Biochemist: The target is the sulfur carrier protein ThiS from Micrococcales: MTDREHPPTIVLNGEHHELPGATSALDLIADVTGRELQTDGTPADGGRLGIALAVDGEVIRRGAWSGFALADGHTVDIVTAVQGG

The starting antibody Fv, with chains H: and L: each numbered sequentially, is: VH: EVQLVQSGAEVKKPGASVKVSCKASGYSSHFLNMHWVRQAPGQGLEWIGYIYQQTGSTTYRRKFQGRVTMTADTSTSTVYMELSSLRSEDTAVYYCARSNLLFFRFQYWGQGTLVTVSS VL: DVQVTQSPSSLSASVGDRVTITCRSSQSLDDLFGSYYLSWYLHKPGKAPQLLIYETSIRASGVPDRFSGSGSGTDFTLTISSLQPEDFATYYCQQNYNNIVTFGQGTKVEIK

Predicted complex (target, then binder):
Amino acid sequence: MTDREHPPTIVLNGEHHELPGATSALDLIADVTGRELQTDGTPADGGRLGIALAVDGEVIRRGAWSGFALADGHTVDIVTAVQGG
Amino acid sequence: EVQLVQSGAEVKKPGASVKVSCKASGYSSHFLNMHWVRQAPGQGLEWIGYIYQQTGSTTYRRKFQGRVTMTADTSTSTVYMELSSLRSEDTAVYYCARSNLLFFRFQYWGQGTLVTVSS
Amino acid sequence: DVQVTQSPSSLSASVGDRVTITCRSSQSLDDLFGSYYLSWYLHKPGKAPQLLIYETSIRASGVPDRFSGSGSGTDFTLTISSLQPEDFATYYCQQNYNNIVTFGQGTKVEIK
């Protein structure tokens, strides 16, 4: 766990969220979608995962999610074409 | 094992309020919503709204806006739904159900709490 | 809010029958990446609802492969390929487009 002074926080889709410690983009996507993901970002349960991810305004490709460490102060946008929020 | 355990049945008079609790255990996910869904006798399922437990942020169906209040106690992993100004039409089984932050599907449900509003 | 309407409201069937239930939404549930906002539940009296299908076509953990879902746009289908005695229940579709949830009115599947 991080220092008790300030847990890492991100701005996810315009709202502040505390991270549970060291968190990759892959970890975040799996948590917020409830999908089990393989290291390459594809769903282990089959089907598609219809989202895109941007961090600080830059798109992070699916294959790079597992290697992308989220940090305090990142602005994270998870986008579907029609979903608000 | 994921479990949602709700408080017991309630009997209330019209005009009163009821507060139902839902305690979660066995979750590993950090970004979770708790939803409330009810079923009145002979009726289908009716969604009431949800609370995002980490921040206390809520979204309520318009029909319930002004009568429902959801709160969370993260130290006990418990969410509360309070429905005020009860009417006989509010007689229903109330369920809590968990979703992830996105894609509201309800894999895990509480056992249900019967609320009876009788004049 | 997006509304979903199921058809039929009830049906009678025998063990072994193929059962098809439809769900129609008041507007398209598609996004750029597909149709992800439609789920199906089974509900028996005295029990909590049970998730069967999510994201249109993905079976939830532990759900037998006789259950399948399909559809896109405004039209969605739950199929039970060979009805079993435990499948007599009420079935609900559920949408969550724009973070607002609505359920269909339900389809009661009764033994003939």

Structural biologist: Every structure and effect on binding here is a computed best guess, not a measurement.

Biochemist: Does H:N100I hurt or help binding?

Structural biologist: It is predicted to hurt badly. H:Asn100, in CDR-H3, hydrogen-bonds to the backbone of target Asp31 and rests against Thr33 and Gly34, where a target helix ends. Isoleucine's side chain cannot make that bond, which may be why the mutant has no reliable docked position.

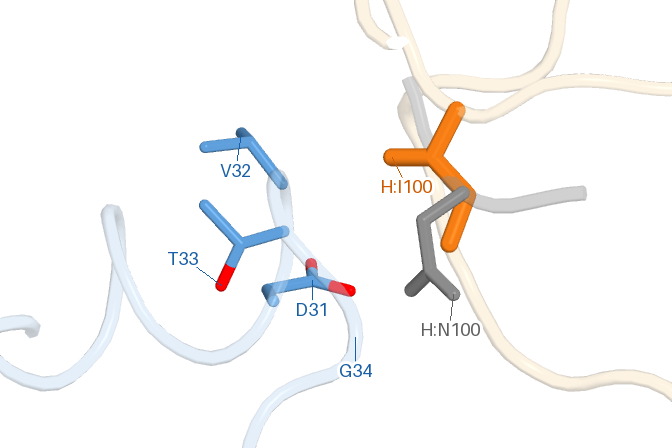
H:N100I, with the old side chain gray, the new one orange, and target Asp31 through Gly34 blue. Throughout, dashed lines are the polar contacts of just the one model drawn; only those that persist from model to model count as bonds in the text.

Biochemist: After H:N100L, does the antibody bind more or less avidly?

Structural biologist: Far less avidly, the prediction suggests, and again no convincing complex emerges. Leucine is closer to asparagine in shape, so the missing amide looks more important than the branching.

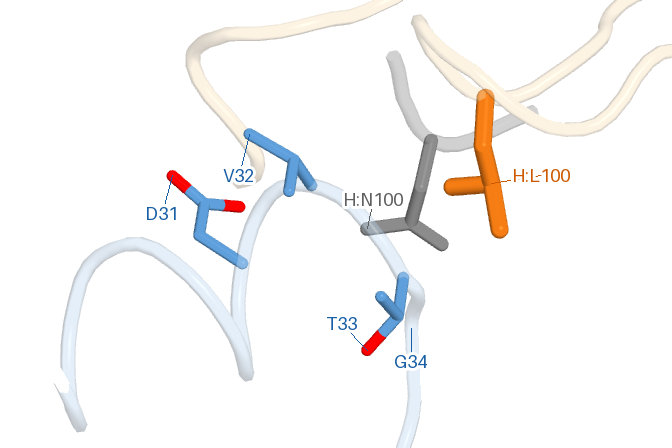
H:N100L beside target Asp31, Val32, Thr33 and Gly34.

Biochemist: Tighter or looser after H:F31L?

Structural biologist: Much looser, as modelled. In CDR-H1, H:Phe31 spans the target's strand residue His17 and helix residues Leu28, Asp31 and Val32, while its backbone hydrogen-bonds to Asp31. The mutant cannot be placed with confidence; leucine probably covers too little of that patch.

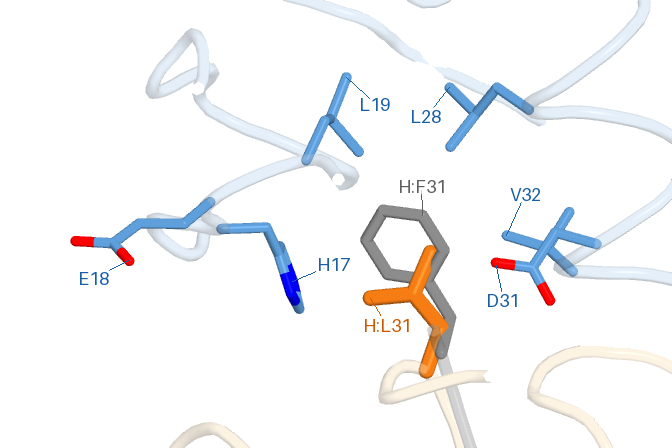
H:F31L among target His17, Leu28, Asp31 and Val32.

Biochemist: I need a binder at least as good as the incumbent, still the starting design. Does H:F103I clear that bar?

Structural biologist: Yes, it is predicted to surpass it, and becomes the incumbent. Both side chains at this CDR-H3 position lean on target Thr33, while L:Leu32 loses its contact with target Ala81. A smaller hydrophobic residue may fit more easily, but the contacts don't establish why.

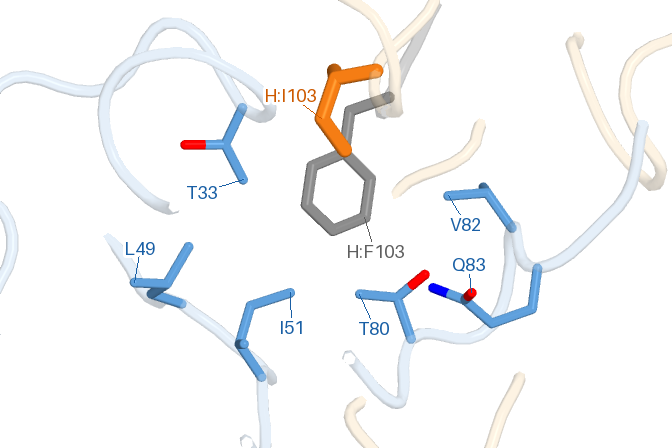
H:F103I with target Thr33, Ile51 and Val82.

Biochemist: Should H:N100D keep, gain or lose binding?

Structural biologist: It is expected to lose a great deal, with no dependable pose. Aspartate has asparagine's shape but cannot donate a hydrogen bond to the backbone of target Asp31, and it would put negative charge near that acidic residue.

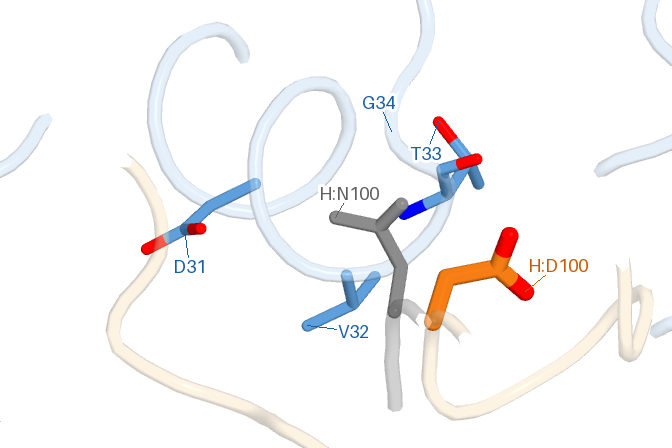
H:N100D beside target Asp31 through Gly34.

Biochemist: Does H:R105K help or hurt?

Structural biologist: Neither, by the prediction, so arginine stays. Lysine preserves this CDR-H3 residue's hydrogen bond to the backbone of target Gly34. It avoids arginine's close approach to the similarly charged target Arg35, without evident benefit.

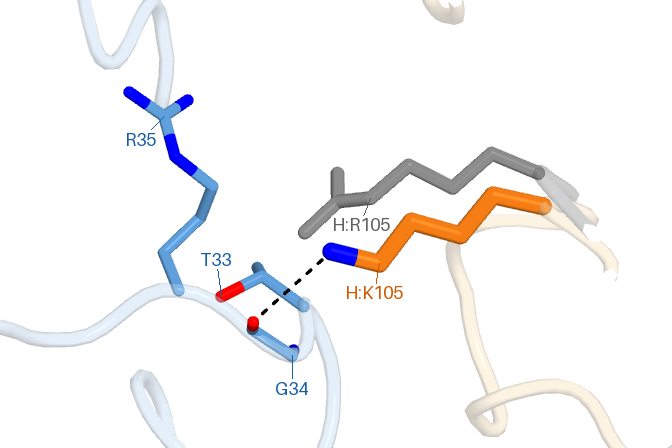
H:R105K near target Thr33, Gly34 and Arg35.

Biochemist: Is binding more or less avid after L:E55W?

Structural biologist: Much less avid, as computed. In the incumbent, L:Glu55 of CDR-L2 only grazes target Arg35 and Arg48, yet its charge may suit those basic neighbours. Tryptophan removes the charge and adds bulk; without a trustworthy pose, I cannot separate the two effects.

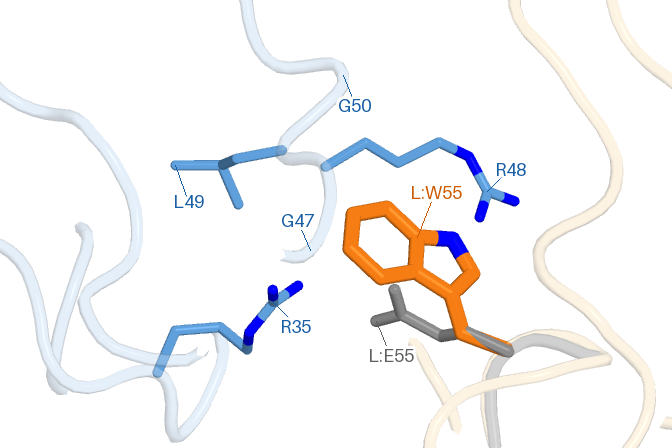
L:E55W overlaid on the incumbent's pose, near target Arg35 and Arg48.

Biochemist: Tighter or looser with H:I103L?

Structural biologist: Neither, really, in the model, and isoleucine stays. Leucine sits against target Thr33 just as isoleucine does, so either isomer seems to serve. H:Arg105 also no longer lies close to target Arg35.

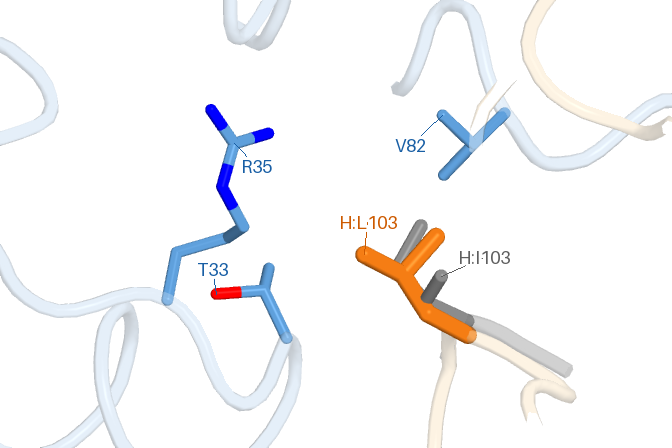
H:I103L with target Thr33, Arg35 and Val82.

Biochemist: Does H:R105E at least match the incumbent?

Structural biologist: No, its predicted binding falls short. Glutamate might seem a natural partner for target Arg35, but it finds no lasting contact and cannot donate the hydrogen bond that arginine and lysine give target Gly34. Target Asp31 also trades its bond with the H:Phe31 backbone for one with H:Ser29.

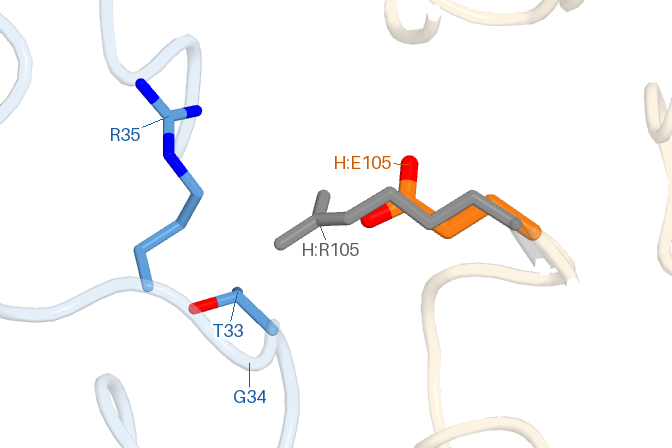
H:R105E near target Thr33, Gly34 and Arg35.

Biochemist: Is L:G34L expected to keep, gain or lose binding?

Structural biologist: It is expected to gain, and joins H:F103I in the incumbent. Neither glycine nor leucine at this CDR-L1 position touches the target consistently. However, L:Phe33 now contacts target Thr80 and L:Ile58 meets target Asp45, so replacing flexible glycine may act indirectly, by settling the loop.

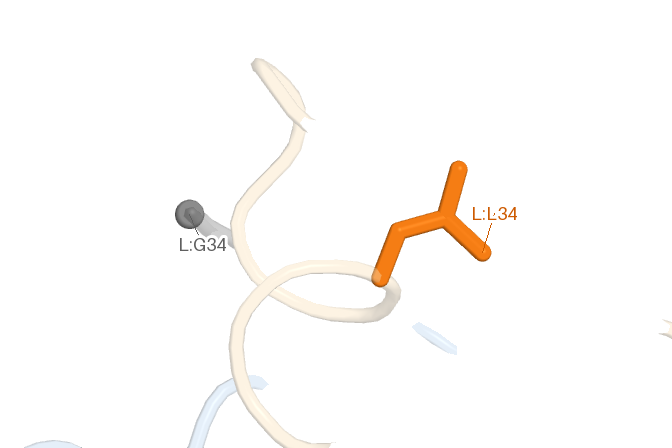
L:G34L with the earlier binder overlaid on the new pose and no target residue close enough to draw.

Biochemist: Does H:F31M hurt or help?

Structural biologist: It hurts predicted binding. Methionine still reaches target His17, Leu28 and Val32, but loses both the packing and the backbone hydrogen bond with target Asp31, which bonds to H:Ser29 instead. Taken with leucine, this suggests the patch prefers a broad aromatic ring.

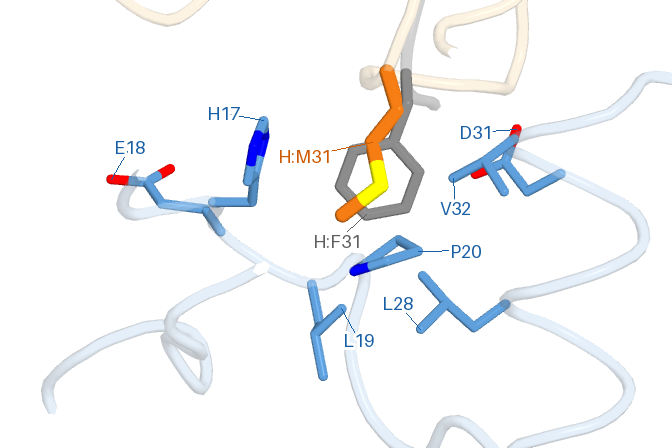
H:F31M among target His17, Leu28, Asp31 and Val32.

Biochemist: More or less avid after H:L102Q?

Structural biologist: Far less avid, according to the model. H:Leu102, in CDR-H3, nestles against target Val32 and Ile78. Glutamine keeps the backbone-to-backbone hydrogen bond and packing with Val32, but leaves Ile78 for Thr33; a polar amide probably suits this hydrophobic spot poorly. Among other shifts, H:Asn100 loses target Val32 and H:Phe31 loses its bond to target Asp31.

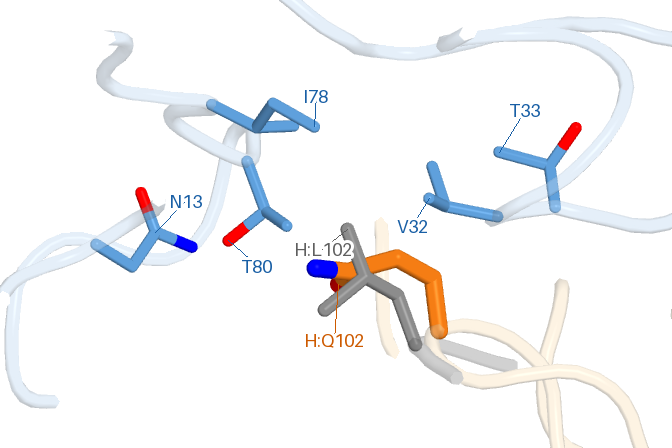
H:L102Q with target Val32, Thr33 and Ile78.

Biochemist: Does L:L32I tighten or loosen binding?

Structural biologist: Neither, as predicted, so leucine stays. This CDR-L1 residue moves from target Arg48 to Val82 and Gln83, and H:Arg105 adds a hydrogen bond to the backbone of target Thr33. The two arrangements appear equivalent.

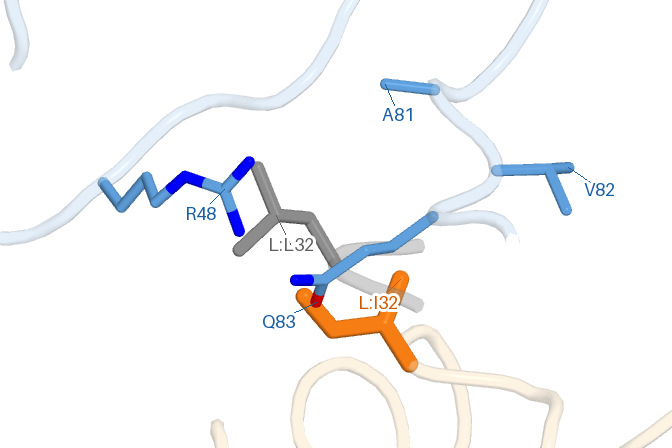
L:L32I near target Arg48, Val82 and Gln83.

Biochemist: Does H:N100R clear the incumbent's bar?

Structural biologist: No, it is predicted to fall far short. Arginine retains asparagine's contacts and even adds a salt bridge to target Asp31, which meanwhile switches its hydrogen bond from the H:Phe31 backbone to H:Ser29. The long side chain may disturb its neighbours, though the contacts hardly explain so large a loss.

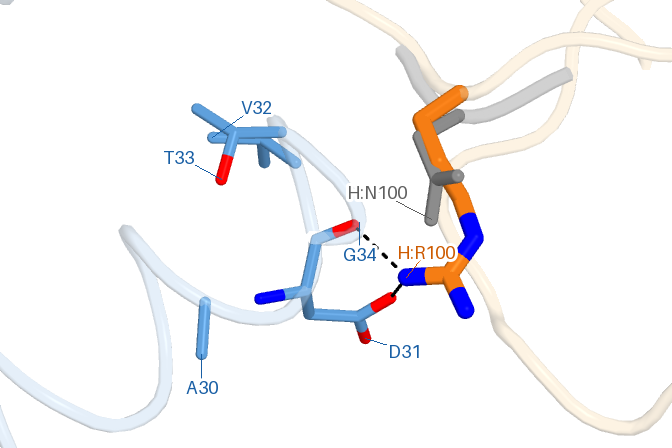
H:N100R beside target Ala30 through Gly34.

Biochemist: Would H:L102N keep, gain or lose binding?

Structural biologist: A heavy loss is expected, and no credible complex results. Asparagine is roughly leucine-shaped but polar. As with glutamine, the likely problem is offering an amide to target Val32 and Ile78, where leucine supplies hydrocarbon.

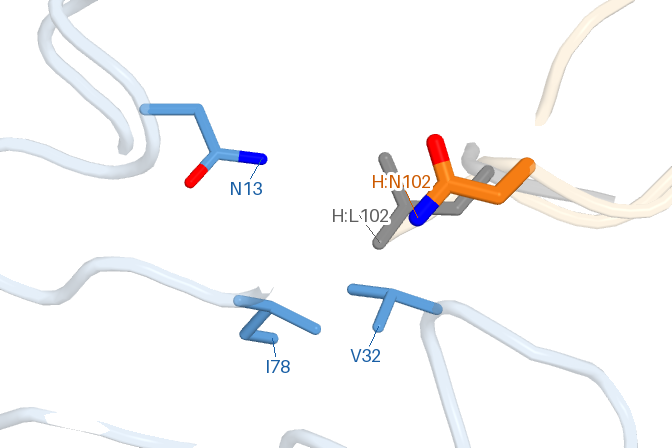
H:L102N overlaid on the incumbent's pose, with target Asn13, Val32 and Ile78.

Biochemist: Does H:Y52E help or hurt?

Structural biologist: It helps in the prediction and is carried forward. Like tyrosine, glutamate at this CDR-H2 position lies against target His17 and hydrogen-bonds to it. It comes near the like charge of target Glu15, but Glu15 gains a hydrogen bond from H:Ser57. That bond, or a better pairing with the histidine, may outweigh the repulsion.

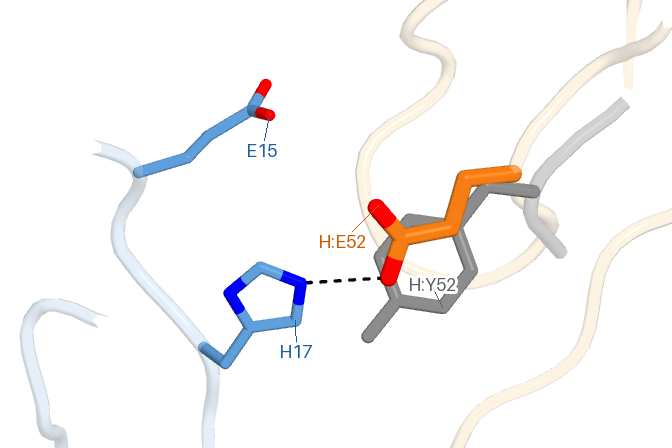
H:Y52E beside target Glu15 and His17.

Biochemist: On this incumbent, does L:L32I make binding more or less avid?

Structural biologist: Apparently neither; computed binding looks unchanged, and leucine stays. It now only brushes target Ala81, Gln83 and Gly84, while isoleucine just skims target Arg48. Neither seems to contribute much.

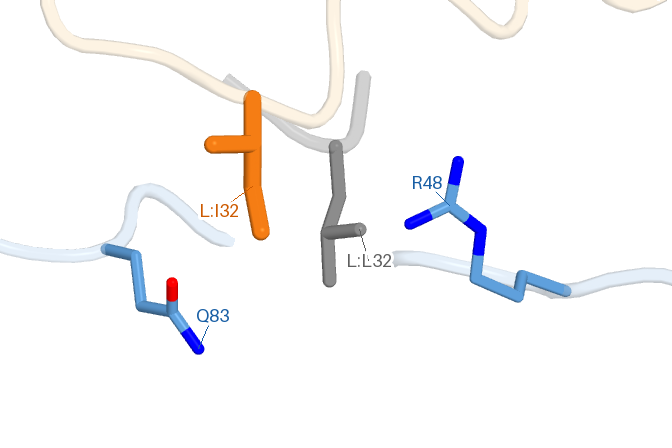
L:L32I with the earlier binder overlaid on the new pose, near target Arg48 and Gln83.

Biochemist: Which design is best overall?

Structural biologist: The one carrying the mutations H:F103I, L:G34L and H:Y52E. It has a confidently modelled interface and is predicted to bind far better than the start: VH: EVQLVQSGAEVKKPGASVKVSCKASGYSSHFLNMHWVRQAPGQGLEWIGYIEQQTGSTTYRRKFQGRVTMTADTSTSTVYMELSSLRSEDTAVYYCARSNLLIFRFQYWGQGTLVTVSS VL: DVQVTQSPSSLSASVGDRVTITCRSSQSLDDLFLSYYLSWYLHKPGKAPQLLIYETSIRASGVPDRFSGSGSGTDFTLTISSLQPEDFATYYCQQNYNNIVTFGQGTKVEIK

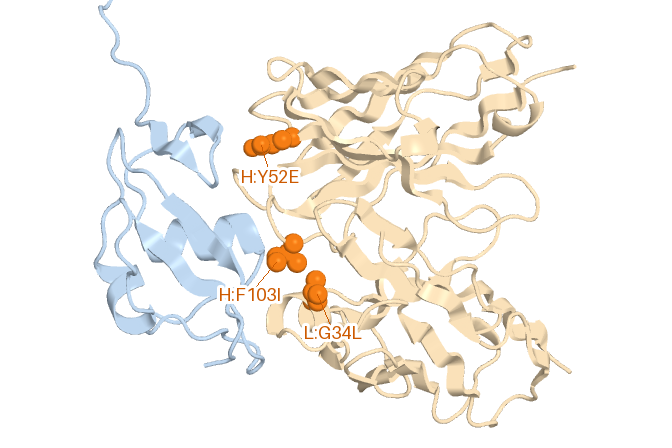
The whole final complex, target pale blue and binder pale orange, with H:F103I, L:G34L and H:Y52E as orange spheres.

Biochemist: What does this target want from a binder?

Structural biologist: The predictions favor a heavy-chain grip on the target's helix end, Asp31 through Gly34, and the nearby strand around His17. That means aromatic H:Phe31 bridging the two, the small neutral amide of H:Asn100 bonding to target backbone, and hydrophobic H:Leu102 against target Val32 and Ile78.

Around that core, they favor isoleucine or leucine at H:103, arginine or lysine as a hydrogen-bond donor at H:105, and glutamate over tyrosine at H:52. In the light chain they prefer leucine to glycine at L:34, accept leucine or isoleucine at L:32, and retain L:Glu55, which forms a salt bridge with target Arg35 in the final model.

They argue against trading the H:31 ring for leucine or methionine, hydrophobic or charged replacements at H:100, amides at H:102, glutamate at H:105 and tryptophan at L:55.